# Mutating a minibinder against a DUF7344 domain-containing protein

The target is a DUF7344 domain-containing protein from Saliphagus sp. LR7.

Target sequence: MTLDHRTGSTELVLELVTDQYRRKALQHLIDADEQAVHLEELVEGVAETGVHPLTKQDSSPPVVESSPRDRLRLLLHHSHLPKLDEADVIEYDIRSETIRYHSTPHLEKLVAFINSELE

Starting binder: NNSEKKVENLIKVFRELSKLTKERKGFSEEEGKKYFKKKFPGLDDSLLSAFISFYFKVFKPEEQQ

All structures and mutation effects here are computed, and none has been measured in an experiment.

## Helices 1 and 3 of the binder

The first mutant changes the binder's serine 18 to lysine and alanine 50 to lysine. The predicted effect on binding is favorable, so it becomes the running best. On helix 1, Lys18 only grazes the target's Thr10, as serine does. On helix 3, Lys50 keeps alanine's contact with target Phe113 and adds a salt bridge to target Glu117. That bridge is a plausible source of the gain, but the two mutations are not tested separately.

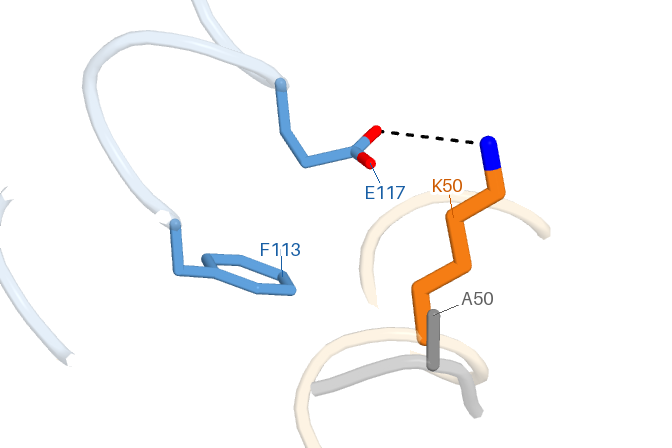
Alanine 50 to lysine beside target Phe113 and Glu117, with the old side chain gray, the new one orange and target residues blue. In every panel, a dashed line is a polar contact in that particular model; the description keeps to bonds found in a majority of the models.

Next to the running best, the arginine 15 to lysine mutant is predicted to bind worse, and it is dropped. Both side chains form a salt bridge with target Glu11 and rest against target Leu14, so the contacts do not explain the loss. Arginine's broader charged group may simply pair better with the carboxylate.

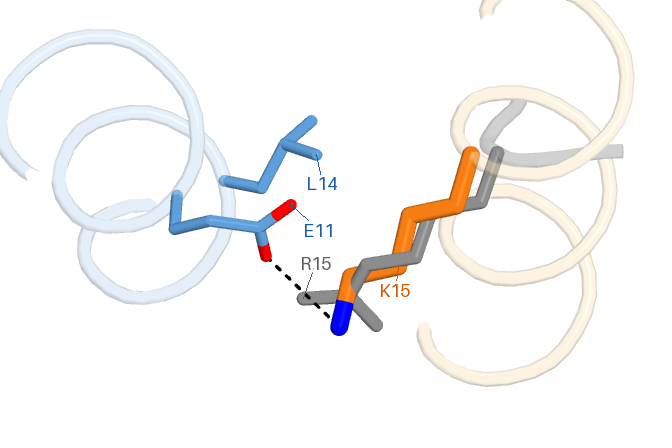
Arginine 15 to lysine, with target Glu11 and Leu14.

If isoleucine 11 to proline is tested, it is expected to come out far behind the running best. Pro11 still touches target Leu14 and adds Glu15, but the binder's Glu4 loses its salt bridge to target Arg23. Proline cannot donate a backbone hydrogen bond, so it probably distorts helix 1. Isoleucine stays.

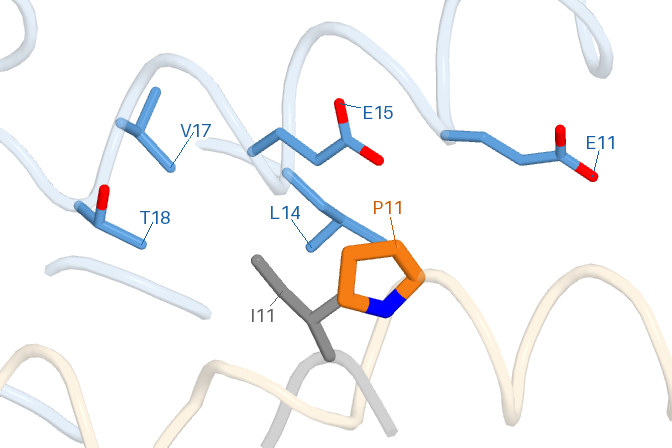
Isoleucine 11 to proline among target Glu11, Leu14, Glu15, Val17 and Thr18.

For serine 3 to threonine, the computed verdict is an equivalent binder, and the mutation is not kept. The extra methyl group turns a glancing touch on target Leu118 into real packing, which apparently counts for little this near the binder's N-terminus.

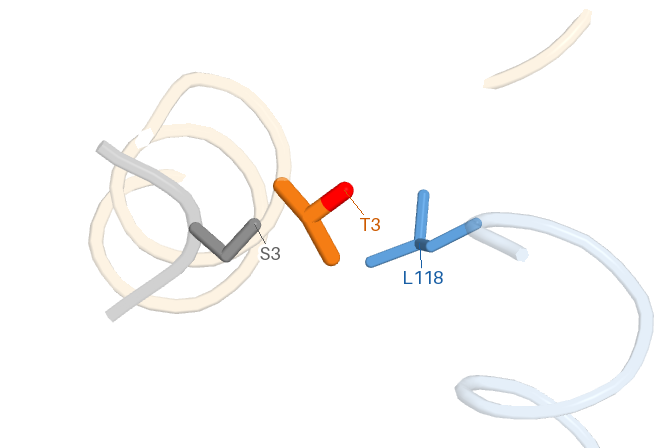
Serine 3 to threonine next to target Leu118.

Changing glutamate 4 to aspartate together with phenylalanine 59 to tyrosine has essentially no predicted effect, and neither is carried forward. Asp4 keeps the salt bridge to target Arg23 and hydrogen-bonds to the backbone of target Gln20, but sits near the like charge of target Asp19. Tyr59 stays against target His106 and adds a hydrogen bond to its backbone. Gains and costs may cancel, or both mutations may be neutral.

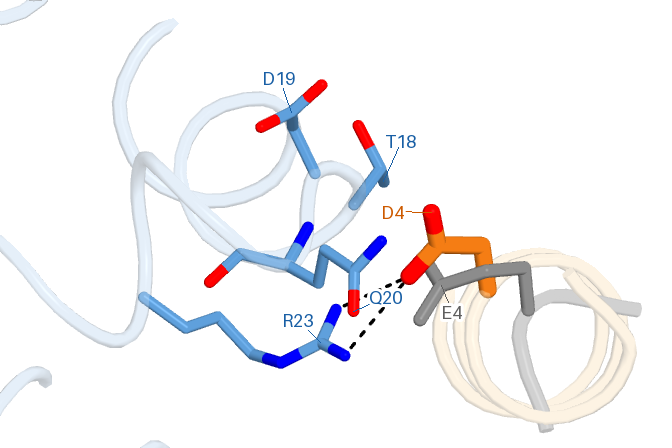
Glutamate 4 to aspartate, with target Thr18, Asp19, Gln20 and Arg23.

## Along the target's C-terminal helix

The phenylalanine 54 to tyrosine mutant is predicted to bind far worse than the running best, and is discarded. The binder's Phe54 lies against target Lys109, Leu110 and Phe113. Tyrosine gains a hydrogen bond to the Lys109 backbone but loses Phe113, and the salt bridge from binder Glu4 to target Arg23 also goes. Accommodating the hydroxyl seems to pull the ring out of a snug hydrophobic site.

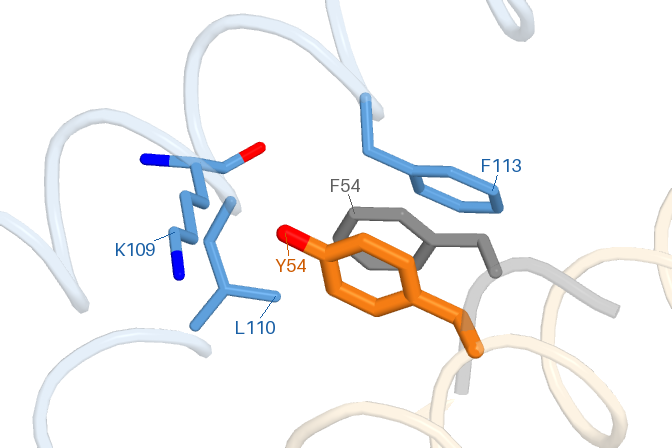
Phenylalanine 54 to tyrosine against target Lys109, Leu110 and Phe113.

Lysine 6 to alanine is expected to come out level with the running best, which stays as it is. Both residues touch target Leu118 from helix 1, suggesting that this contact needs neither lysine's length nor its charge.

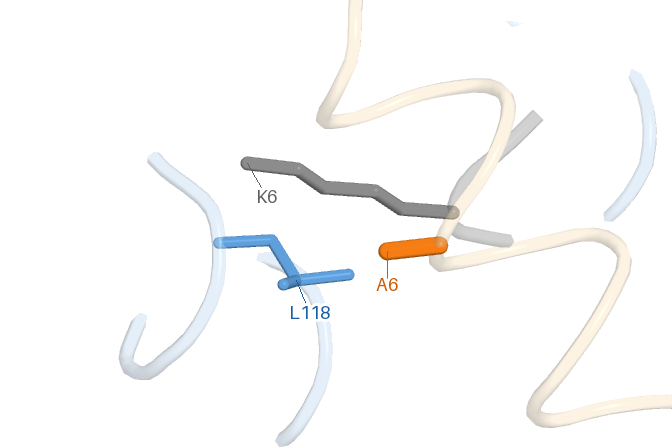
Lysine 6 to alanine beside target Leu118.

With valine 58 to leucine, the modelled verdict is an impaired binder, so valine remains. Either side chain leans on target Lys109 from helix 3, and no change in contacts accounts for the result. Leucine's extra bulk may fit less comfortably.

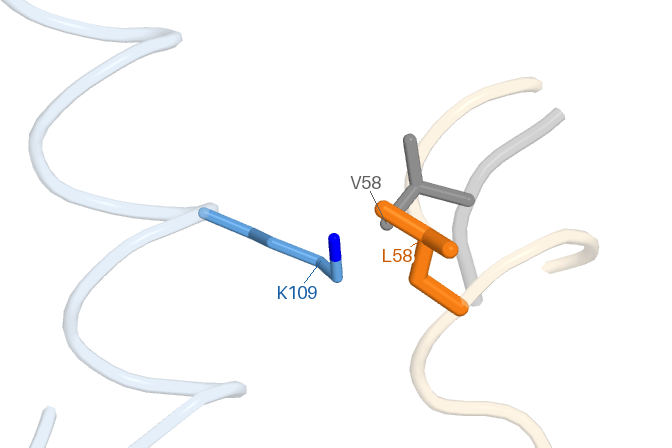
Valine 58 to leucine beside target Lys109.

The predicted effect of lysine 50 to glutamate is unfavorable, and lysine is retained. Glu50 still meets target Phe113, but the salt bridge to target Glu117 is gone now that both residues are acidic. This supports the idea that a positive charge is useful at binder position 50.

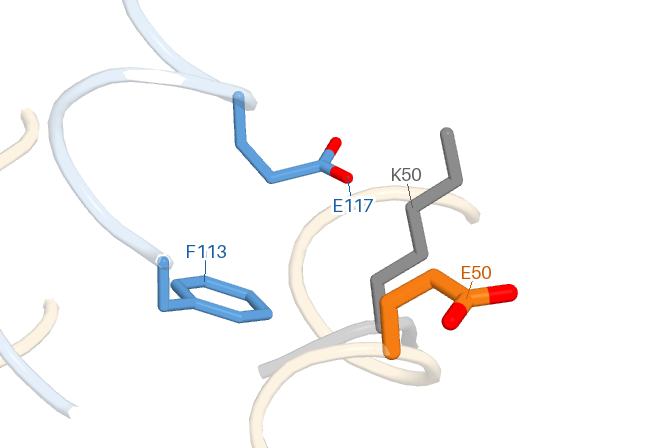
Lysine 50 to glutamate, with target Phe113 and Glu117.

Compared with the running best, the phenylalanine 51 to methionine mutant is predicted to bind better, and it takes over, carrying Lys18 and Lys50 along. Met51 keeps the contact with target Phe113 and also reaches Leu118. The binder's Leu10 now settles against target Leu110 and Phe113, and its Val7 against target Arg23, while some contacts disappear, including that of binder Ile11 with target Leu14. A flexible chain in place of a rigid ring may let both helices seat more closely.

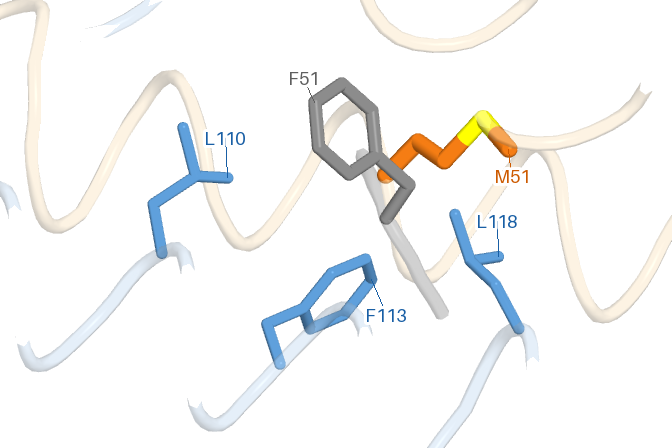
Phenylalanine 51 to methionine among target Leu110, Phe113 and Leu118.

If methionine 51 to phenylalanine is combined with phenylalanine 59 to leucine, the mutant is expected to fall behind the running best. Position 51 loses target Leu118, and the binder shifts on the target. Phe59 by now touches the target's Thr10, Val13 and Leu110, and leucine gives up Val13. Undoing the methionine could explain the loss alone, so Leu59 cannot be judged separately. Neither mutation is kept.

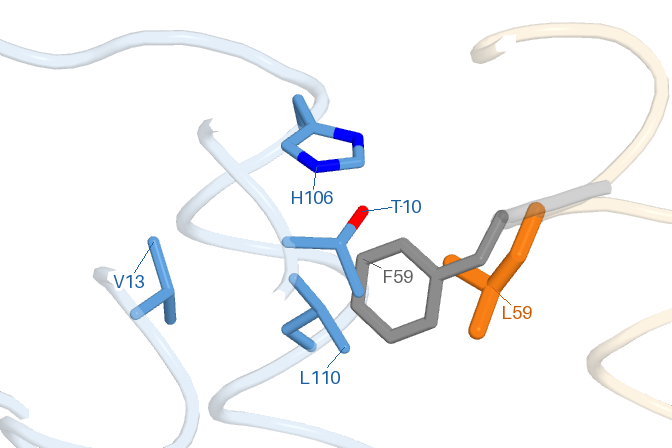
Phenylalanine 59 to leucine, with target Thr10, Val13, His106 and Leu110.

## The hydrophobic face of helix 1

For valine 7 to isoleucine, the prediction is an equivalent binder, and valine stays. Ile7 preserves the contact with target Arg23 and extends to target Ile114 and Leu118. There seems to be room for another carbon, but no clear reward for adding it.

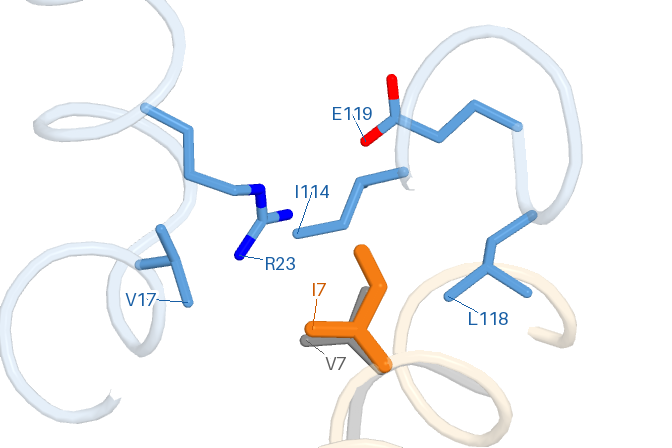
Valine 7 to isoleucine near target Val17, Arg23, Ile114 and Leu118.

Isoleucine 11 to methionine has an unfavorable computed effect and is set aside. Ile11 rests on target Thr18, whereas methionine reaches the target's Leu14, Val17 and Ile114. Meanwhile, binder Leu10 loses target Leu110 and Phe113, and binder Phe59 also loses Leu110. The longer side chain appears to win its own contacts at its neighbors' expense.

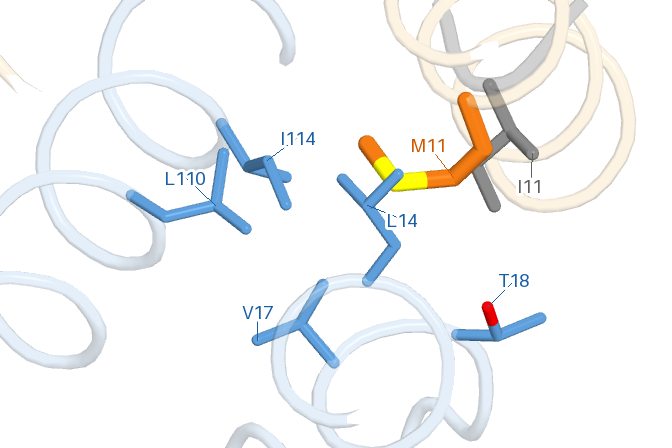
Isoleucine 11 to methionine among target Leu14, Val17, Thr18, Leu110 and Ile114.

Next to the running best, a mutant with valine 7 to aspartate and lysine 50 to tyrosine is predicted to bind far worse, and is dropped. It cannot be placed reliably on the target, so its contacts are unknown. Aspartate puts a charge where valine meets target Arg23, close to hydrophobic surface, and tyrosine cannot form lysine's salt bridge with target Glu117. Either or both could be responsible.

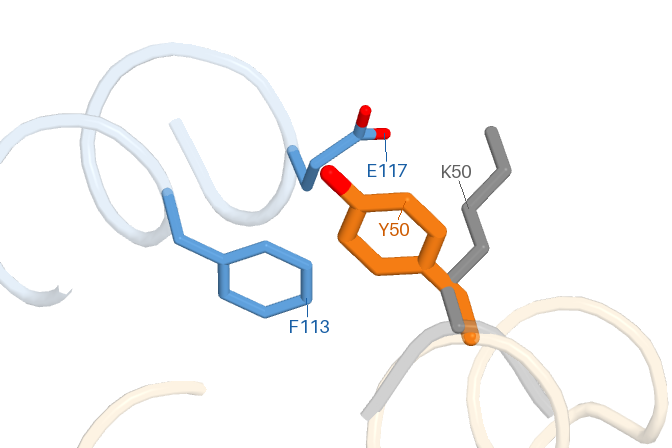
Lysine 50 to tyrosine, with the mutant overlaid on the earlier design's pose beside target Phe113 and Glu117.

## The rim of the interface

Leucine 47 to isoleucine is expected to finish level with the running best and is not adopted. On helix 3, Leu47 sits against target Leu118, which isoleucine only brushes. That contact probably contributes little.

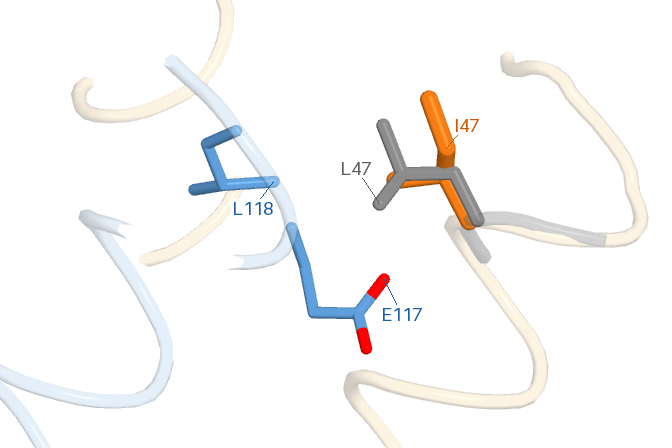
Leucine 47 to isoleucine beside target Glu117 and Leu118.

The computed verdict on serine 3 to methionine is an equivalent binder, so serine remains. Ser3 hardly reaches target Leu118 and Glu119, while methionine lies against both and against target Ile114. As with threonine, more contact here brings no predicted gain, perhaps because pinning down a mobile chain end has its own cost.

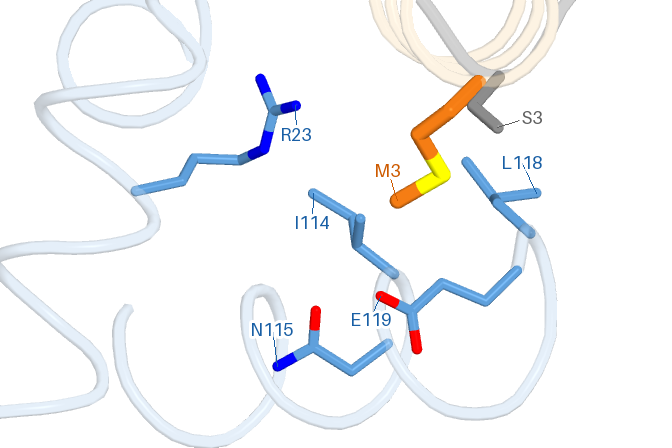
Serine 3 to methionine near target Arg23, Ile114, Asn115, Leu118 and Glu119.

Glutamate 63 to glutamine has no appreciable predicted effect and is not kept. At the end of helix 3, Glu63 touches and hydrogen-bonds to target Thr10, whereas glutamine makes no lasting contact. The bond looks dispensable, possibly because water can replace it.

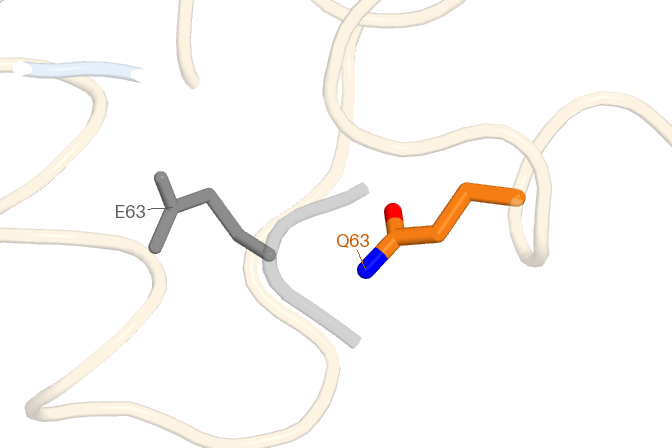
Glutamate 63 to glutamine, with the old binder overlaid on the new pose and no target residue near enough to draw.

## Nonpolar packing on both helices

The valine 7 to alanine mutant is predicted to bind worse than the running best, so valine stays. Ala7 touches target Leu118 in place of Arg23, and the binder's Leu10 moves off target Leu110, Phe113 and Leu118 onto Ile114 and Glu117. Since isoleucine is tolerated, position 7 may need at least valine's bulk to hold helix 1 in place.

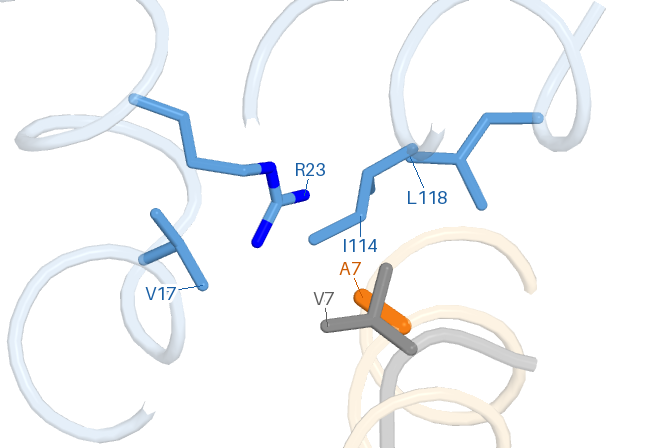
Valine 7 to alanine, with target Val17, Arg23, Ile114 and Leu118.

If phenylalanine 54 to valine is tested, it is expected to trail the running best, and it is not carried forward. Valine keeps target Phe113 but no longer reaches Lys109 or Leu110, and binder Leu10 again loses target Leu110, Phe113 and Leu118. Together with the tyrosine result, this suggests a site that needs a large side chain without a polar tip.

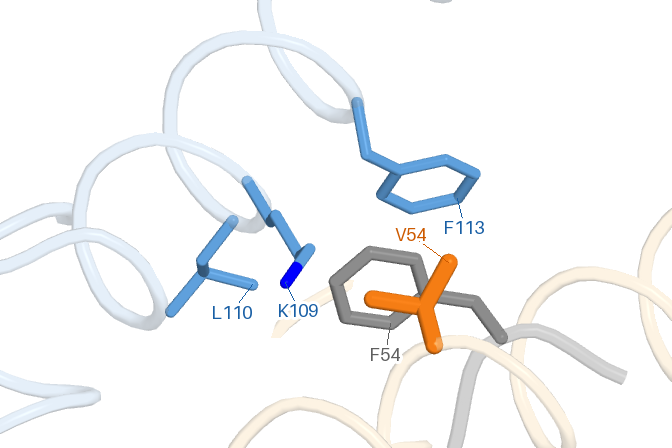
Phenylalanine 54 to valine against target Lys109, Leu110 and Phe113.

## The interface as a whole

The best design overall carries serine 18 to lysine, alanine 50 to lysine and phenylalanine 51 to methionine. It is predicted to bind far better than the starting binder, and its interface is modelled with confidence.

Final binder: NNSEKKVENLIKVFRELKKLTKERKGFSEEEGKKYFKKKFPGLDDSLLSKMISFYFKVFKPEEQQ

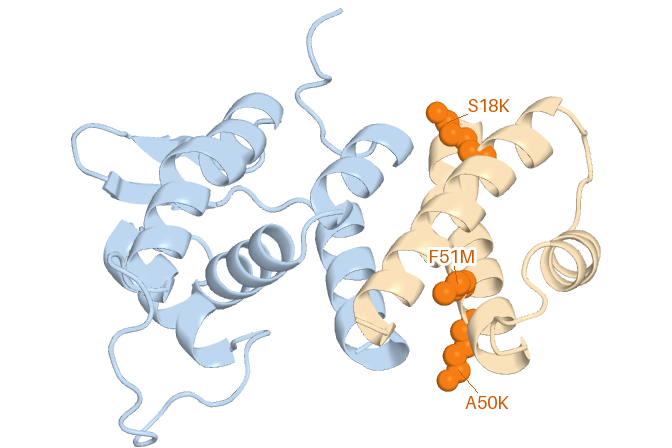
The final complex, with the target pale blue, the binder pale orange and side chains that differ from the start as orange spheres.

The predictions favor a binder that covers the target's Leu110, Phe113 and Leu118 with well-fitted nonpolar side chains. That means phenylalanine at binder position 54 and flexible methionine at 51, joined by Leu10, whose role is inferred from contacts alone. Around them, the preferred binder residues are valine or isoleucine at 7, isoleucine at 11 and valine at 58. Positive charges are favored opposite the target's glutamates: lysine at 50 for Glu117, and arginine at 15 for Glu11 and Glu15. Binder positions 3, 6, 47 and 63 tolerate the substitutions tried, without benefit.

The predictions argue against proline within helix 1, a hydroxyl on the ring at 54, a negative charge at 50, smaller side chains at 7 or 54, and longer ones at 11 or 58.